Interviewer: What is the target?

Designer: A single-stranded DNA-binding protein from Bacteroidota, or possibly one domain of it. The binder is a nanobody. Every structure and binding outcome here comes from a prediction model, not from measurement.

Interviewer: The target sequence is: MNTLRNSVRLFGNVGQDPEIKTLENGNKLAKFSLATTEKFRDSKGEITEETTWHNLVVWGKQADTIEKYVKKGEKLLIEGRLTNRSYEAKDGTKKYITEIVVNEFLFAGLPKNKLNNEENVVAESDLPF

The starting nanobody, numbered sequentially along its chain, is: QVQLVESGGGLVQAGGSLRLSCAASGINPSISTLGWYRQAPGKERELVAGIILKVDFPYYADSVKGRFTISRDNAKNTVYLQMNSLKPEDTAVYYCAALDQEELPKAYWGQGTQVTVSS

This is the structural model for those sequences.
């Protein structure tokens, strides 16, 4: 019931290596973009693609995992909440930004730098009994 | 302990189909994902397909979309990979994997099952 108030779920690819910032209070912040791509058939019957870009914000300990394992191209499932804010640009005009504050994220597969490192845990099916 | 046992590999002609099975046991709540990877001779292991268990969400590598379908039987903790329209480049050892992402991401691997697609 309460999840219906403000919930966003996205599955997509990281657009650029995340920006990491540590605030004066020690809290860590990670920012990056996520691309979601949809295919649809146009009026001529041809398949076309549409890509939507989303601004993601990750706080705290989850930002540590982002810093360590997330690079451009990583595929993530995220759940978070939508936020809108405005700010005044240097020319005095009001600008608007939509950001998604991530509550939870999952890698779609083992991150590439982990897969290349070969730190695998052997499943018990290898035992001779 | 997580145990993963693959079956269903074999030799098949191009254009044919195979269905892989992975019997998973010892799955605990920290396991987020069950899936399939493959490794061809001289190449790095690569993701083929996976299911995020919490939300029953399947996903695929671009190279197999439209040809492969991942599914699971919740009652048996078994994951399937239906492989259709097989091509010689699909030839590889296929590994079942369980991802634990509670803290740092890590994977548990099965022994692998060989899939060979003849031209």
């Amino acid at each position: 019931m309460n999840t219906l108030r403000n919930s966003v779920r996205l599955f997509g690819n990281v657009g650029q290596d995340p920006e990491i910032k540590t605030l004066e209070n020690g809290n860590k912040l990670a920012k990056f973009s996520l691309a979601t791509t949809e295919k649809f058939r146009d009026s001529k019957g041809e398949i076309t693609e549409e890509t939507t870009w989303h601004n993601l914000v990750v706080w705290g300990k989850q930002a540590d995992t982002i810093e360590k394992y997330v690079k451009k191209g990583e595929k993530l499932l995220i759940e978070g909440r939508l936020t809108n804010r405005s700010y005044e640009a240097k020319d005095g005009t009001k600008k608007y930004i939509t950001e998604i504050v991530v509550n939870e994220f999952l890698f779609a597969g083992l991150p590439k730098n982990k897969l290349n490192n070969e730190e695998n845990v052997v499943a018990e099916s290898d035992l001779p009994f | 302990q997580v145990q993963l046992v693959e079956s269903g590999g074999g030799l098949v002609q191009a254009g044919g189909s195979l269905r892989l099975s992975c019997a998973a046991s010892g799955i605990n709540p920290s396991i987020s994902t069950l899936g399939w990877y493959r490794q061809a001779p001289g190449k790095e292991r690569e993701l083929v397909a996976g299911i995020i268990l919490k939300v029953d969400f399947p996903y695929y590598a671009d190279s197999v979309k439209g040809r492969f379908t991942i599914s699971r039987d919740n009652a048996k903790n078994t994951v399937y990979l239906q492989m259709n329209s097989l091509k010689p480049e699909d030839t590889a050892v296929y590994y079942c994997a369980a991802l634990d992402q509670e803290e740092l991401p890590k994977a548990y691997w099965g022994q692998g099952t060989q899939v060979t697609v003849s031209s």

Where is the site?

Designer: It centres on the target's strand from E104 to F107 and the loop from A108 to P111. Neighbouring strands contribute R9, F11 and L77, and helices add Y69, K114 and L115. The starting nanobody is our parent sequence until a candidate outperforms it.

Interviewer: What happens with V55S?

Designer: The binder's V55, in CDR2, rests against the target's R9. Serine is predicted to weaken binding greatly, and the model finds no convincing placement for the nanobody. Valine may offer a useful nonpolar surface or help shape the loop, but there are no reliable contacts to settle that. V55 stays.

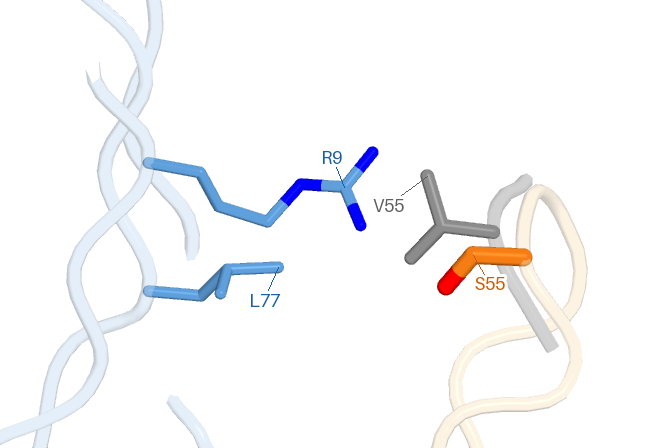
V55S laid onto the parent's pose near target R9 and L77, with the old side chain gray, the new one orange and target residues blue. These views use one predicted model apiece and draw its polar contacts as dashes; the description keeps to bonds found in a majority of the models.

Interviewer: And P105D, in CDR3?

Designer: The binder's proline lies against the target's Y69, F107 and P111. With aspartate, the modelled interface improves. D105 forms salt bridges with target K68 and K114, hydrogen-bonds to Y69 while still touching it, and makes a backbone hydrogen bond to N117. A negative charge probably suits this lysine-flanked spot. The nanobody also shifts, and its V55 leaves R9. This candidate becomes the parent sequence.

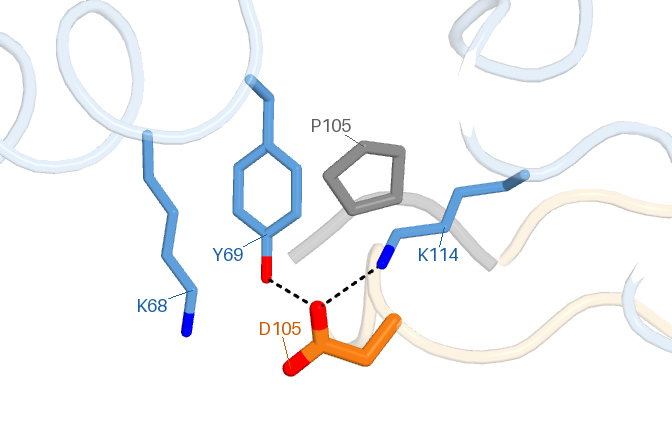
P105D, with the old binder laid onto the new pose, beside target K68, Y69 and K114.

Interviewer: What about S32T?

Designer: S32, in the binder's CDR1, now only grazes target L106. The mutation is predicted to diminish binding. Threonine does settle against L106, but the binder's Y59 loses packing with target G109, and its L99 trades P111 for F107. The extra methyl group may disturb the fit along the target loop, though the contacts give no clear explanation. We keep serine.

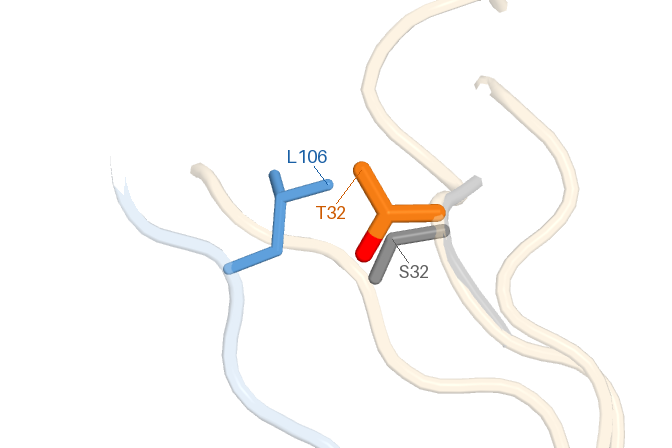
S32T beside target L106.

Interviewer: How does L104S fare?

Designer: The binder's L104, in CDR3, sits against the target's Y69 and F107. Here the modelled interface deteriorates. Serine still reaches both rings, but the pose moves and the neighbouring D105 loses its salt bridge to target K68. A small polar side chain probably covers aromatic surfaces less well than leucine, which is retained.

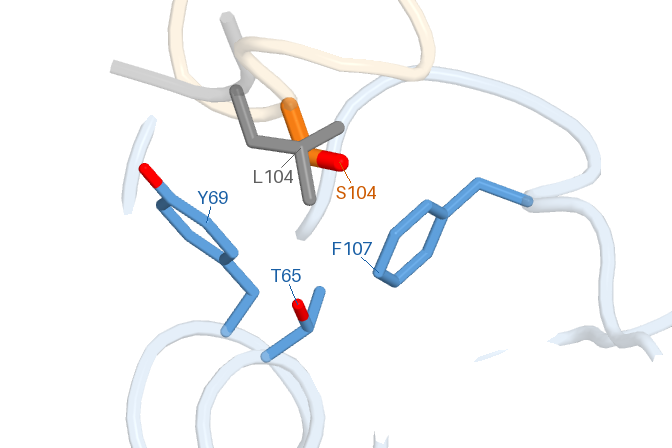
L104S with target T65, Y69 and F107.

Interviewer: What does Q101A do?

Designer: Q101, also in CDR3, hydrogen-bonds to the backbone of target F105 and leans on L106. A large deterioration of the modelled interface follows. Alanine has no lasting contact with the target, and the nanobody shifts. The likely reason is that glutamine has both the reach and the amide group to pair with an exposed strand backbone, while alanine has neither. The parent sequence is unchanged.

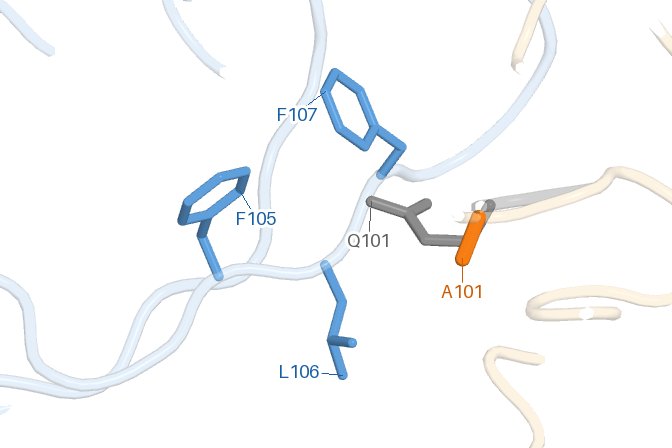
Q101A alongside target F105, L106 and F107.

Interviewer: And F57P, back in CDR2?

Designer: The binder's F57 lies against target F11. Proline is predicted to diminish binding severely, leaving no trustworthy model of the complex. It removes the aromatic ring, restricts the backbone and lacks an amide hydrogen, so either lost packing or a distorted CDR2 could be responsible. F57 remains.

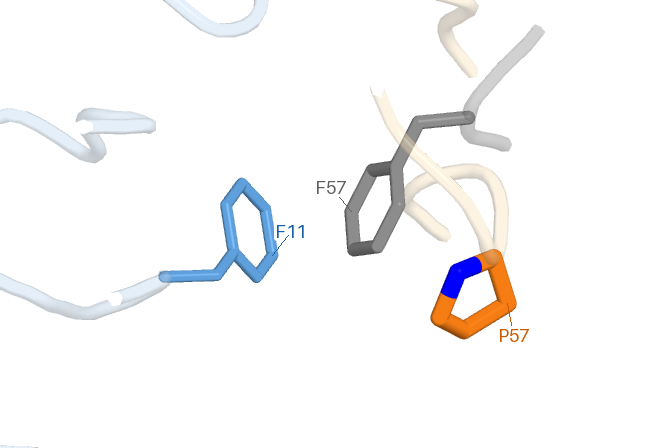
F57P laid onto the parent's pose beside target F11.

Interviewer: What comes of Y59Q?

Designer: Y59, in the binder's CDR2, contacts target F11, A108 and G109, and hydrogen-bonds to the G109 backbone. Binding is predicted to weaken sharply. In a shifted pose, glutamine still touches F11 and bonds to the A108 backbone instead, but it no longer packs against the loop. A hydrogen bond alone apparently cannot replace the broad tyrosine ring, so Y59 is kept.

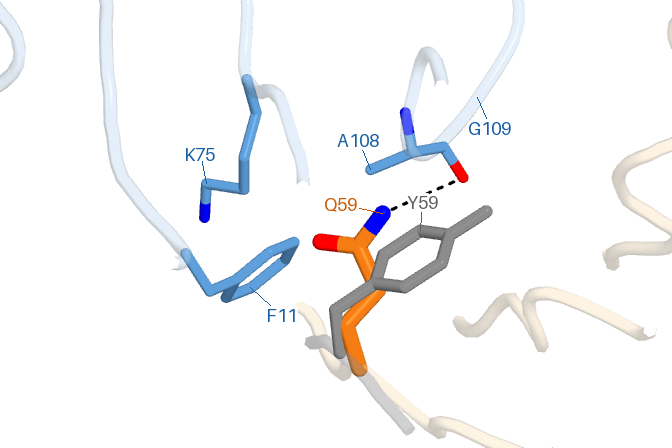
Y59Q among target F11, K75, A108 and G109.

Interviewer: What about A98I?

Designer: The binder's A98, in CDR3, just brushes target L110. Predicted binding is essentially unchanged. Isoleucine gets no more purchase on L110 than alanine does, and gains and losses elsewhere seem to cancel. The added bulk probably has little target surface within reach. The mutation is not carried forward.

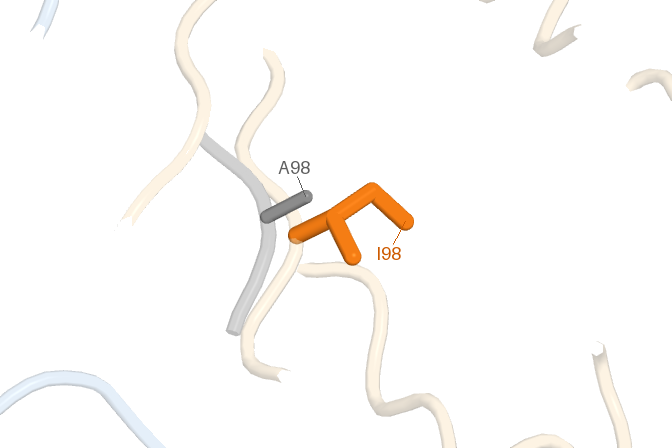
A98I, with no target residue close enough to be drawn.

Interviewer: And K54R?

Designer: K54, in the binder's CDR2, forms a salt bridge with target E104. The modelled interface is about as good as before. Arginine preserves the bridge despite a shift in pose, which suggests that either long, positively charged side chain can serve. The parent sequence keeps lysine.

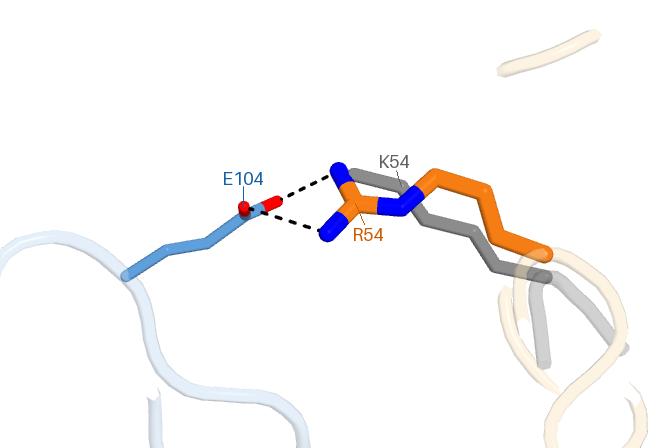
K54R opposite target E104.

Interviewer: How does L99F turn out?

Designer: The binder's L99, in CDR3, contacts target L110 and P111. This candidate is predicted to strengthen binding. Phenylalanine holds on to both and extends to F107 and G109. Its wide, flat ring probably covers this nonpolar stretch more fully, helped by glycine having no side chain in the way. As the pose adjusts, the binder's R45 meets target L115, while its D105 lets go of K68. F99 joins D105 in the parent sequence.

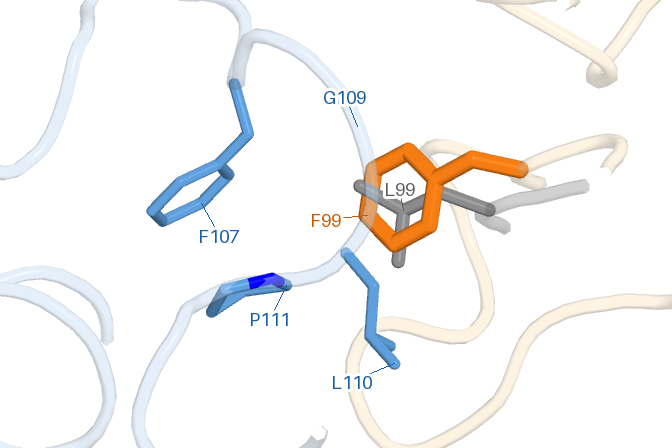
L99F with target F107, G109, L110 and P111.

Interviewer: What about I52F?

Designer: I52, in the binder's CDR2, sits against target F11 and L77. Phenylalanine is predicted to boost binding. It keeps those partners and adds L106, F107 and A108, bridging hydrophobic residues from neighbouring strands and the start of the loop. The patch seems to have room that isoleucine leaves unfilled. This candidate is the new parent sequence.

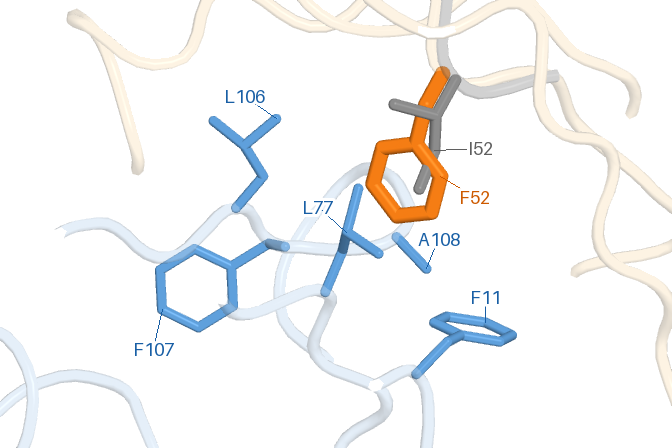
I52F among target F11, L77, L106, F107 and A108.

Interviewer: And F52V at that same position?

Designer: The ring it replaces spans target F11, L77 and L106 through A108. The modelled interface deteriorates substantially. Valine reaches only L77 and L106, and the nanobody moves. Taken with isoleucine, this suggests that being hydrophobic is not enough, and that the side chain must be large enough to span the patch. F52 stays.

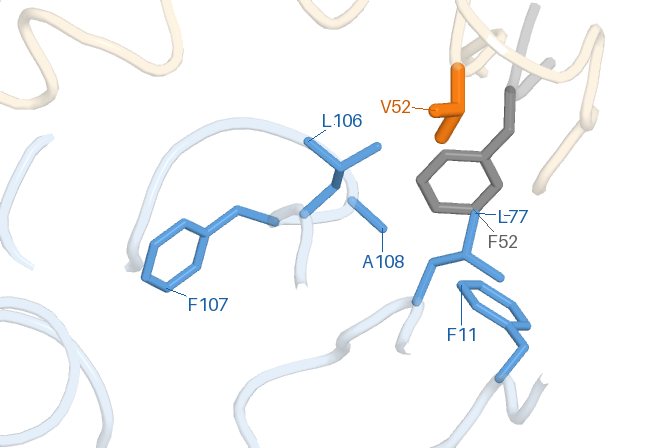
F52V among target F11, L77, L106, F107 and A108.

Interviewer: What does F57Y do?

Designer: The binder's F57 still rests on target F11. The mutation makes no appreciable difference to predicted binding. Tyrosine makes the same contact, and its hydroxyl finds no new partner on the target. Both aromatic residues fit where proline does not, so the ring, an ordinary backbone or both seem to matter. We keep phenylalanine.

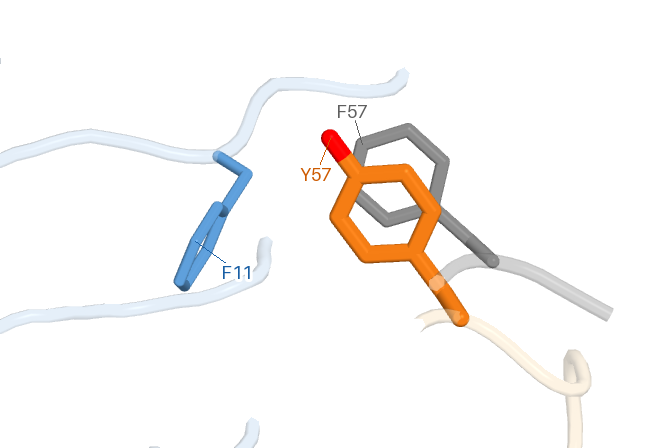
F57Y beside target F11.

Interviewer: And Y59L?

Designer: In this parent sequence, the binder's Y59 touches target F11 and A108 and hydrogen-bonds to the G109 backbone. Leucine is predicted to weaken binding drastically, and no dependable binding arrangement emerges. Glutamine offers polarity and leucine offers nonpolar bulk, yet neither substitutes. The position probably needs tyrosine's combination of ring and hydroxyl, so Y59 remains.

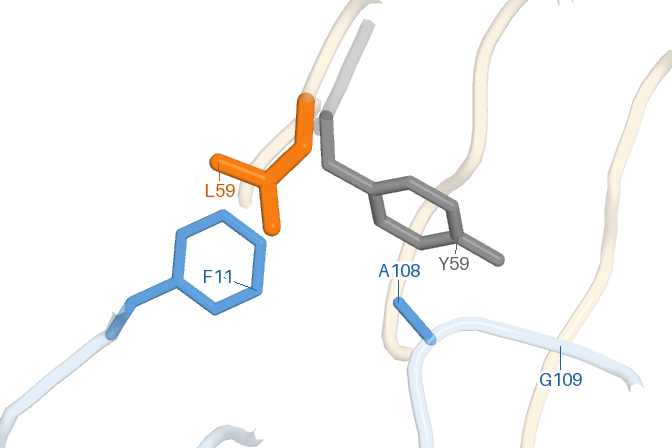
Y59L laid onto the parent's pose near target F11, A108 and G109.

Interviewer: What happens with F99L?

Designer: The binder's F99 covers target F107, G109, L110 and P111. Restoring leucine is predicted to diminish binding. It contacts only F107 and L110, and in the shifted pose the binder's Y59 and Q101 lose their hydrogen bonds to the backbone of target G109 and F107, respectively. The ring thus appears useful with either isoleucine or phenylalanine at position 52, perhaps partly by holding the nanobody where those bonds can form. F99 is retained.

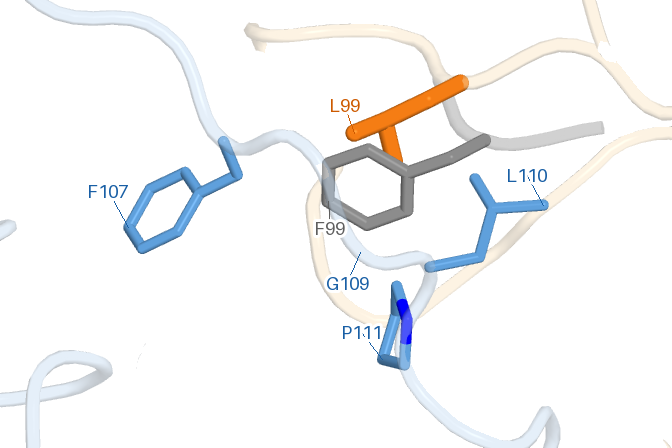
F99L with target F107, G109, L110 and P111.

Interviewer: Which design comes out best overall?

Designer: The one carrying I52F+L99F+P105D. It has a confidently modelled interface and is predicted to bind far better than the starting nanobody.

Its sequence is: QVQLVESGGGLVQAGGSLRLSCAASGINPSISTLGWYRQAPGKERELVAGIFLKVDFPYYADSVKGRFTISRDNAKNTVYLQMNSLKPEDTAVYYCAAFDQEELDKAYWGQGTQVTVSS

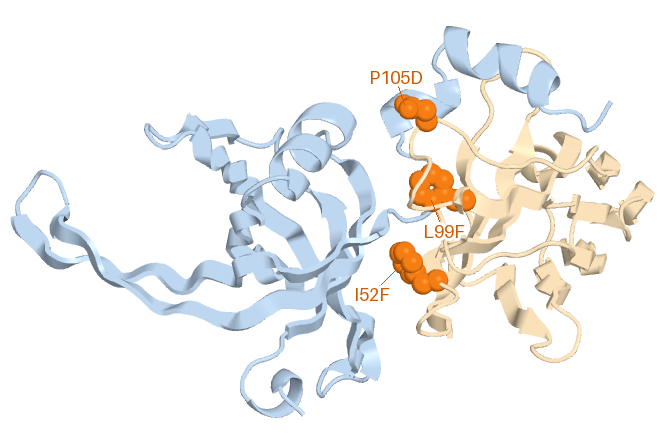
The whole final complex, with the target pale blue, the binder pale orange and side chains that differ from the start as orange spheres.

Interviewer: So what does this target want from a binder?

Designer: The predictions favor aromatic coverage of its hydrophobic surface. That means phenylalanine at binder position 52 across target F11, L77 and L106 through A108, another at 99 along the loop through P111, and phenylalanine or tyrosine at 57 against F11. Leucine at 104 suits the target's Y69 and F107.

They also favor polar groups with specific partners. The binder's Y59 and Q101 bond to the target backbone, aspartate at 105 meets Y69 and K114, and lysine or arginine at 54 pairs with E104.

The changes to avoid are smaller side chains at binder positions 52, 99, 101 and 104, glutamine or leucine at 59, proline at 57 and, at least in the starting pose, serine at 55. Extra bulk at the margins, as at 32 and 98, brings no predicted benefit.